# Mutating a minibinder against magnesium-dependent phosphatase-1

Our target was magnesium-dependent phosphatase-1 from a Planctomycetota bacterium.

Target sequence: MHYKLFVFDLDETLWTVSEGLCSLLKPPFNFTAPDRLETNEGFWIELKPGVHNLFTFLKEQEVYISLASRNDHKPTMEILSAFGLSDGLTYPQIGWRSKDEMLTRIIRSIYRRDKVKIKPDEVFFLDDWPDNIKPAREWGATALLYGQDVLSHDELVRMLE

Starting binder sequence: MTPEELADYQEAYAWLEEDYADYLKNGGEDYGGENEFAESILAFYQDVLDALQANPDDPDLAELAAKIAAILDEVLDEINR

Here is the predicted structure of the unmutated complex.
């Protein structure tokens, strides 16, 4: 595996959101299907197919897994925990910074903790928003546009095998 | 300690100053939970302290340890506010 760090966007990359931003949804969250949560107001989040398999695959690869999401931190972490995706994340960036700033903070924090130097070209970044891809590529990551460069998480796993 | 290893620590400290300034600008909000930034700083501090124990007369390591400790103390105060 060339990459040492995988960083994922959330909304419209790992899950579909009824309201555009997952942190707008208010608890309690109720499962209406195995990979779908709904609120009392009828708002919902549904995991995209293959996300659990992707995370299982990556955890077997001895790589760092992190997130870069422009959302409020606490409600977003609650949703991740509900889906069983919060374990094994390294310095997930959930807040109101640009994606390139988030990537920088992740690799710096990994160095502080583990003394592992991760070069930008060892970082894989997946996002559904085109305006995030060019800055991440200029930062030096391998950045793919979900929905164009990669059409499913099962395709992504096959590419990384 | 080699000059290259010391330079890596000094570069990591420069990053920490930038990250601390950003932490304050964002009202002490950070990643993963409010404590993850402090935990990363503590890990860095302990690593520099280990290097200082192996090189006890190194004034650059002593200064670096003190500077990291000052930022760590400020972050811990912010968490406990």
């Amino acid at each position: 595996m060339h990459y040492k760090l995988f960083v994922f966007d959330l909304d419209e990359t790992l899950w579909t959101v009824s309201e555009g931003l997952c942190s707008l949804l208010k608890p309690p969250f109720n499962f209406t299907a195995p990979d779908r949560l709904e609120t009392n107001e009828g708002f919902w989040i549904e995991l995209k197919p293959g996300v659990h398999n992707l995370f299982t695959f990556l955890k077997e690869q001895e790589v760092y897994i992190s997130l870069a999401s422009r959302n409020d931190h606490k409600p977003t972490m609650e949703i991740l925990s509900a889906f069983g995706l919060s374990d094994g994340l390294t310095y997930p960036q959930i807040g109101w910074r640009s994606k390139d700033e988030m990537l920088t903070r992740i690799i710096r924090s990994i160095y502080r903790r583990d003394k592992v130097k991760i070069k930008p070209d060892e970082v894989f970044f997946l996002d559904d928003w085109p305006d995030n891809i060019k800055p991440a590529r200029e930062w030096g990551a391998t950045a793919l546009l979900y929905g164009q460069d990669v059409l499913s998480h099962d395709e992504l796993v096959r590419m990384l095998e | 300690m080699t000059p290259e290893e010391l330079a890596d620590y000094q570069e990591a400290y420069a990053w920490l100053e930038e990250d601390y300034a950003d932490y304050l600008k964002n009202g002490g909000e950070d990643y993963g939970g409010e404590n993850e930034f402090a935990e990363s700083i503590l890990a860095f501090y302990q690593d520099v302290l280990d290097a200082l124990q192996a090189n006890p007369d190194d004034p650059d390591l002593a200064e670096l340890a003190a500077k990291i400790a000052a930022i760590l103390d400020e972050v811990l105060d912010e968490i406990n506010r």

All structures and binding outcomes here were computational predictions, not measurements.

## 1. E18D and F37L

The first mutant combined E18D in helix 1 with F37L in helix 2, and it ranked far below the starting design, our initial reference. Asp18 kept the salt bridge that Glu18 made with the target's Arg108, and Leu37, like Phe37, only grazed target Arg112. Elsewhere, binder Asp30 lost its salt bridge to target Arg105. These contacts hardly explained so large a drop.

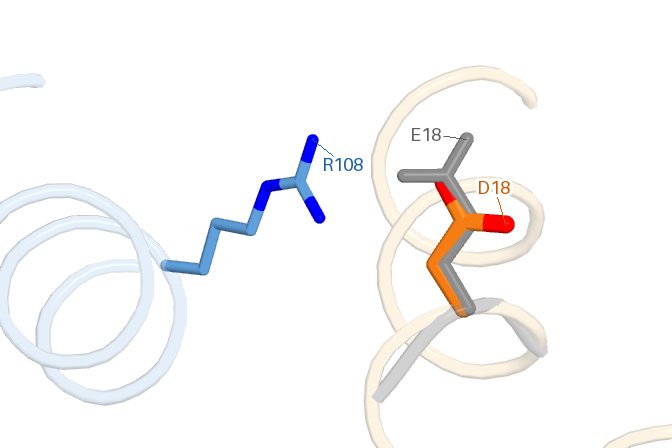
E18D beside target Arg108, with the old side chain in gray, the new one in orange and the target residue in blue. The close-ups each come from a single predicted structure, whose polar contacts are dashed; the discussion ignores those that don't recur across predictions.

## 2. F37K

With F37K alone, predicted binding was greatly reduced. Lys37 gave up the light contact with target Arg112, while the binder's loop residues Asp30 and Tyr31 lost contacts with target Arg105. Since Phe37 scarcely met the target, its ring may have supported the binder's own packing, a job poorly suited to a charged side chain.

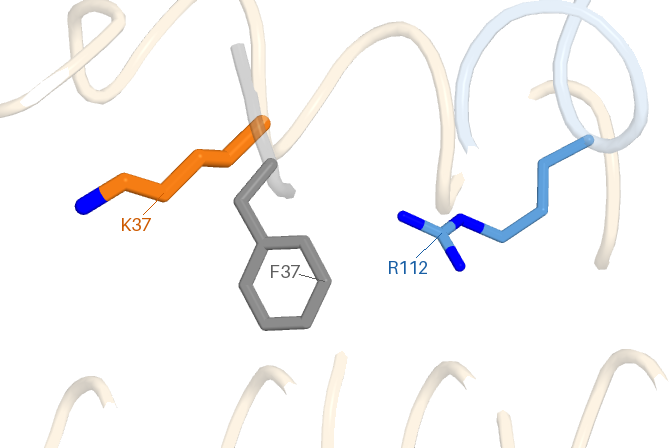
F37K beside target Arg112.

## 3. E18Y and E36D

Next came E18Y with E36D, a pair predicted to bind worse. Tyr18 only brushed target Arg108, where glutamate had formed a salt bridge, and binder Trp15 came off target Tyr111. In helix 2, Asp36 still rested against target Tyr91. The lost charge pair was a plausible cause, though neither mutation was tried alone.

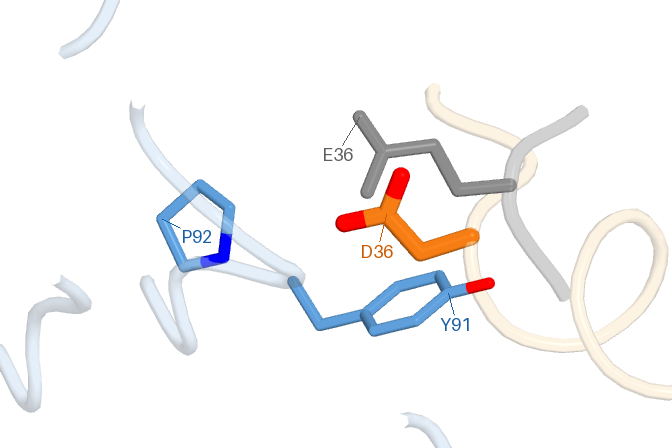
E36D with target Tyr91 and Pro92.

## 4. D8I

D8I, in helix 1, left predicted binding essentially unchanged. Isoleucine traded a salt bridge with target Lys117 for packing against target Tyr111 and Lys115. Binder Glu11 took over the bridge, while the binder's loop shed some contacts. Gains and losses apparently cancelled, and the starting design remained the reference.

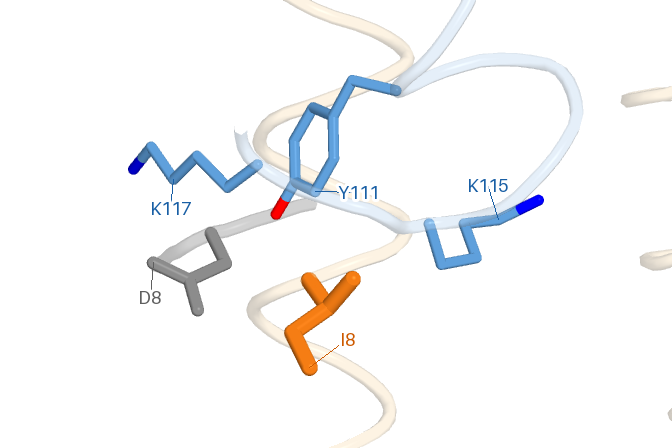
D8I with target Tyr111, Lys115 and Lys117.

## 5. D47R

D47R reversed a charge in helix 2, and predicted binding improved. Asp47 had formed a salt bridge with target Lys115. Arg47 still lay against that lysine, despite their like charges, and hydrogen-bonded to the backbone of target Tyr111 and Arg112. Arginine is long and can donate hydrogen bonds to carbonyl oxygens, which probably outweighed the repulsion. Binder Glu5 also paired with target Lys115, and binder Glu36 gained a hydrogen bond to target His73. This mutant became the reference.

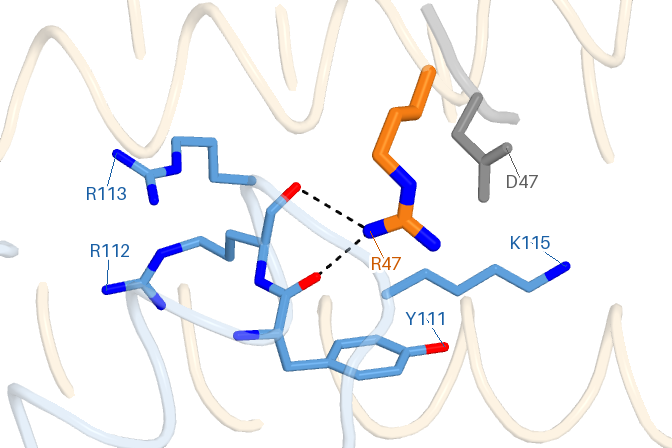
D47R with target Tyr111, Arg112, Arg113 and Lys115.

## 6. G32H

The loop mutation G32H ranked about level with the new reference. Gly32 had skimmed the target's His73 and the stretch from Pro92 to Gly95, whereas histidine settled against His73. That added packing brought no evident benefit and was not kept.

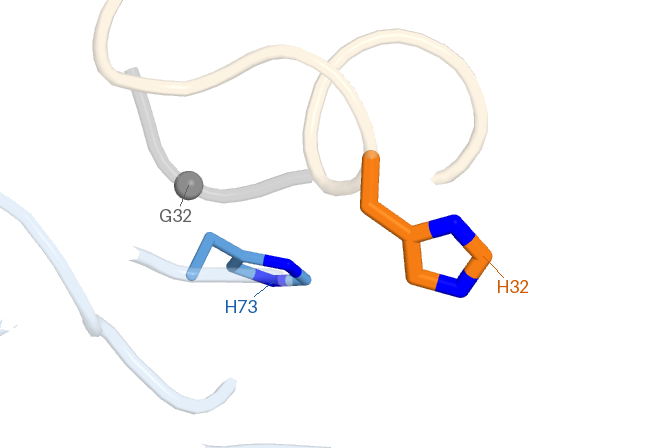
G32H beside target His73, with the old binder laid onto the new pose.

## 7. L16H and E39S

Together, L16H and E39S were predicted to destabilize the complex substantially. In helix 1, His16 made only marginal contact with target Arg112, as leucine had. In helix 2, the short Ser39 lost both the hydrogen bond and the packing that Glu39 had with target Tyr91, and neighbouring Ser40 lost its hydrogen bond to target Arg112. Those losses may have been responsible, but so might a polar histidine in place of a hydrophobic leucine.

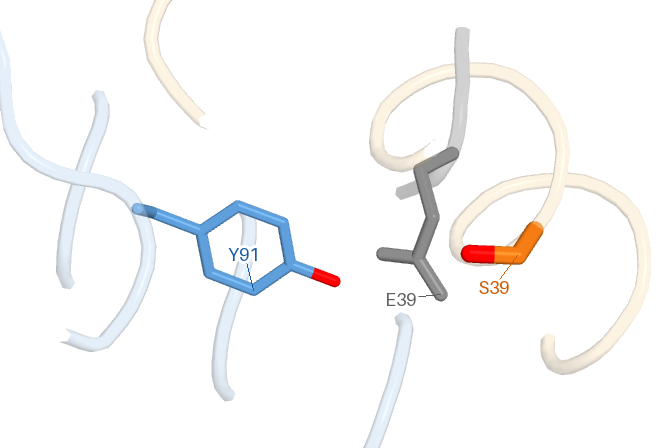
E39S beside target Tyr91.

## 8. E5D

Shortening an acid in helix 1 with E5D made no real difference to the ranking. Asp5 no longer packed against target Lys115 but preserved the salt bridge, suggesting that the extra length was dispensable. The reference kept Glu5.

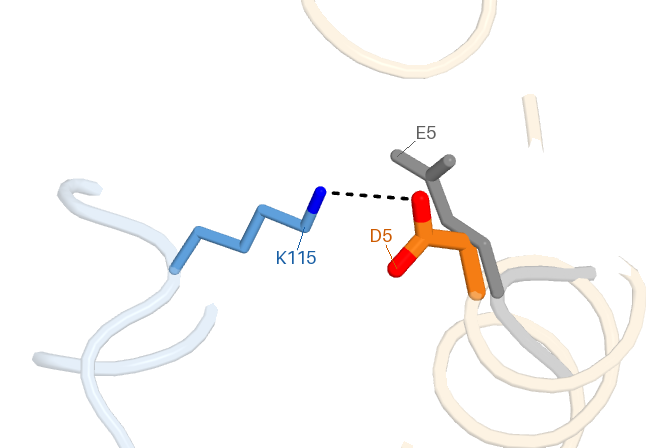
E5D beside target Lys115.

## 9. S40V

S40V, in helix 2, was predicted to bind far worse. Valine sat against target Tyr91 and Ser109 just as serine had, but without a hydroxyl it lost the hydrogen bond to target Arg112. Binder Asp19 also dropped a salt bridge with target Arg108 and gained one with Arg105. The likely lesson was that this spot suited a small polar side chain better than a branched, greasy one.

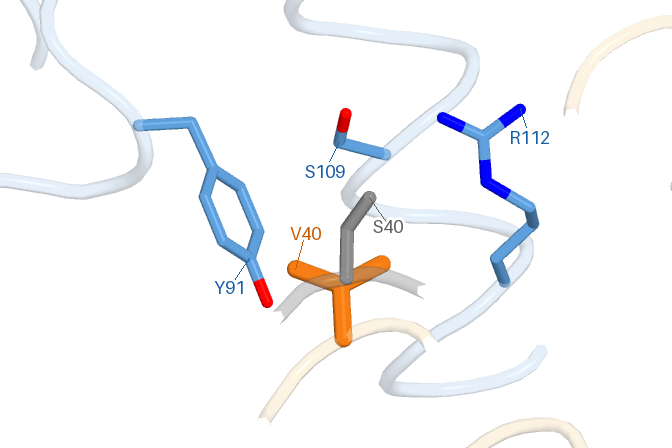
S40V with target Tyr91, Ser109 and Arg112.

## 10. D30E and F44P

The mutant carrying D30E and F44P ranked far lower. In the reference, Asp30 shared a backbone hydrogen bond with target Trp96, and Phe44 leaned on target Arg112. The mutant could not be placed reliably on the target, so its contacts were unknown. Proline was the natural suspect, since it removed an aromatic ring and could have disrupted helix 2, but its effect was not isolated.

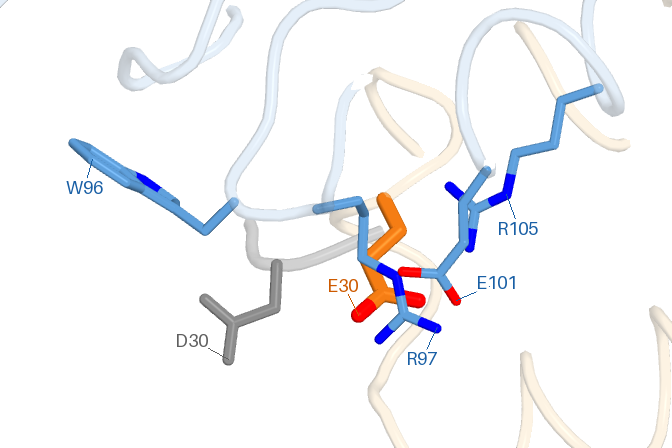
D30E with target Trp96, Arg97, Glu101 and Arg105, the mutant laid onto the earlier design's pose.

## 11. E5Q and A12K

Two mutations in helix 1, E5Q and A12K, sharply reduced predicted binding. Again, no trustworthy arrangement of the complex emerged. Glu5 had paired with target Lys115, and Ala12 had nestled against target Tyr111. Removing an acid and adding a long, positive side chain near such a basic surface could both have hurt.

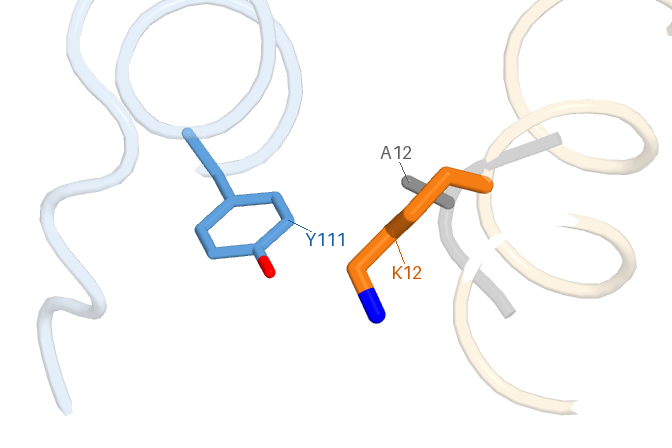
A12K beside target Tyr111.

## 12. E29D and G32K

Back in the loop, E29D with G32K left the ranking about where it was. Glu29 had only grazed target Gly95, whereas Asp29 formed a salt bridge with target Arg97. Lys32 lost glycine's faint contacts and found no lasting partner. The extra bridge gave this pair no net advantage, and neither mutation was carried forward.

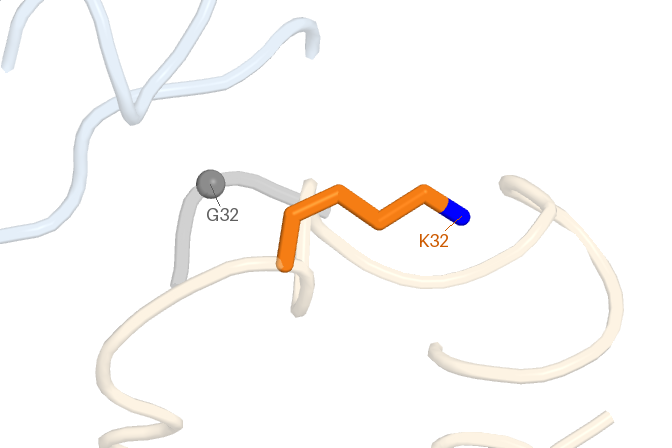
G32K, with the old binder laid onto the new pose and no target residue near enough to draw.

## 13. Y31Q and F37L

Combining Y31Q with F37L gave a mutant that ranked far worse. Tyr31 had packed against target Arg105 and made a backbone hydrogen bond with it, while Gln31 merely brushed target His73 and Ile94. Leu37 kept a slight contact with target Arg112. Losing the tyrosine may have loosened the loop, but every mutant that replaced Phe37 had now fallen steeply, so Y31Q could not be singled out.

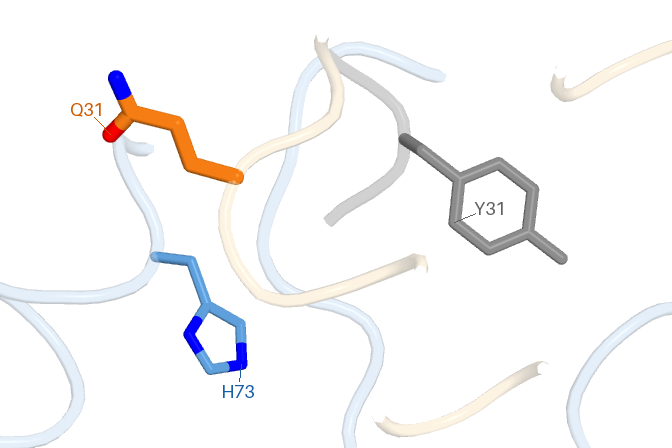
Y31Q near target His73, with the old binder laid onto the new pose.

## 14. A12V and E29Y

A12V with E29Y was predicted to stabilize the complex. Val12 kept alanine's contact with target Tyr111 and also reached Arg112, while Tyr29 exchanged a glancing contact with target Gly95 for packing against His73. The binder shifted on the target, and its Asp8 left target Lys117 to engage Tyr111 and replace binder Glu5 as the partner of target Lys115. Added nonpolar surface at either position may have helped. Both mutations joined D47R in the reference.

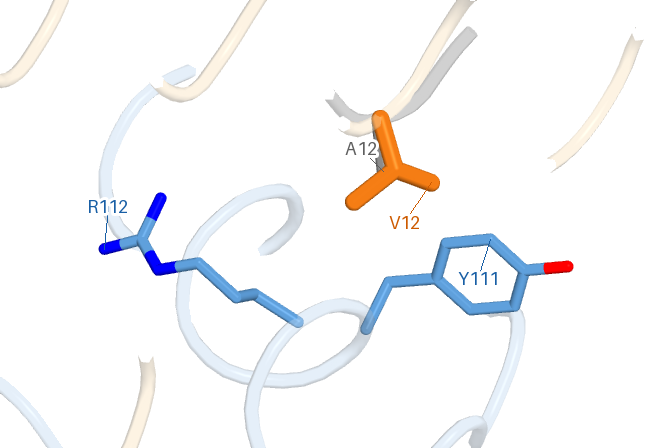
A12V with target Tyr111 and Arg112.

## 15. Y29A

Y29A then ranked lower than that reference. Alanine no longer reached target His73, and the adjacent binder Asp30 lost its backbone hydrogen bond to target Gln93 and its salt bridge to target Arg97. This suggested that the ring helped seat the loop, though it left the contribution of Val12 unsettled. Tyr29 stayed.

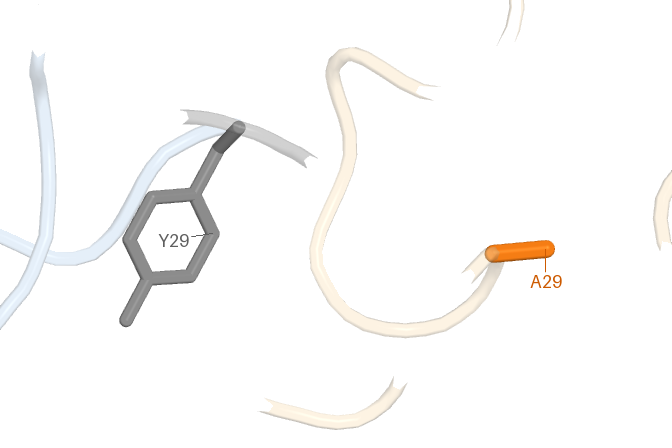
Y29A, with the old binder laid onto the new pose and no target residue within drawing range.

## 16. D58N

Predicted binding was about the same with D58N. Neither aspartate nor asparagine at this loop position had a persistent contact with the target, which fitted the neutral result. The mutation was not retained.

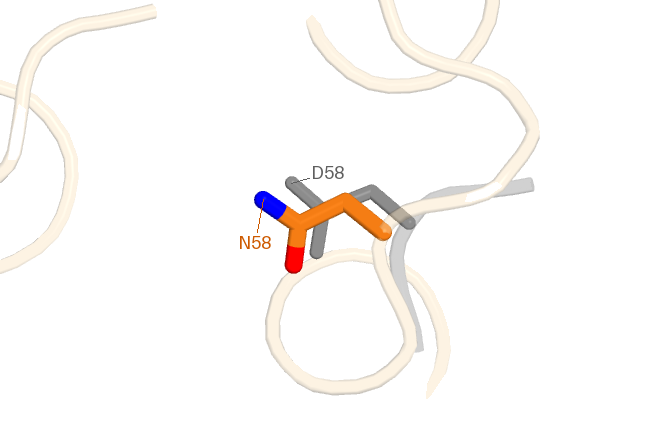
D58N, with no target residue close enough to show.

## What the predictions favored

The best design was mutant 14, carrying A12V, E29Y and D47R. It ranked far above the start and had a confidently modelled interface.

Final binder sequence: MTPEELADYQEVYAWLEEDYADYLKNGGYDYGGENEFAESILAFYQRVLDALQANPDDPDLAELAAKIAAILDEVLDEINR

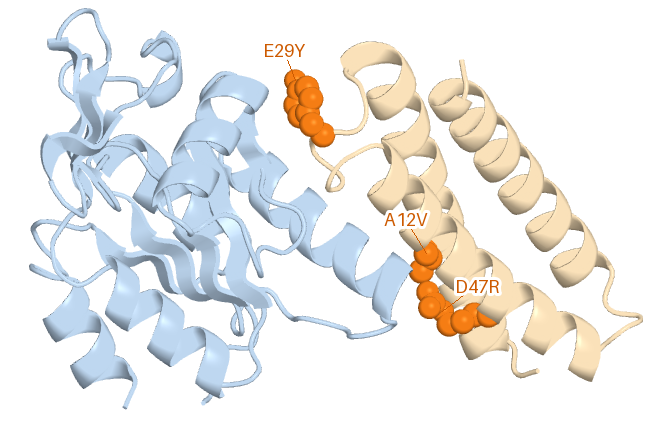
The whole final complex, with the target in pale blue, the binder in pale orange and the side chains changed by A12V, E29Y and D47R as orange spheres.

So what did this target want? The predictions favored a binder that met its arginines and lysines with both acids and nonpolar packing. Along helix 1, Asp8 paired with target Lys115, Glu18 with Arg108, Asp19 with Arg112, and Asp22 with Arg97 and Arg105. Binder Trp15 lay against target Arg108, while the binder's Val12, Leu16, Phe37 and Phe44 gathered around target Arg112.

In helix 2, they favored a small hydroxyl-bearing residue at position 40 and an arginine at 47 that reached the target's backbone. In the binder's loop, they favored tyrosine at 29 against target His73, with Asp30 holding target Gln93 and Arg97.

The clearest mutations to avoid were F37K, S40V and Y29A, each of which reduced predicted binding alone. Proline at 44, lysine at 12 and replacement of Glu18, Tyr31 or Glu39 also looked risky, although that evidence came only from double mutants.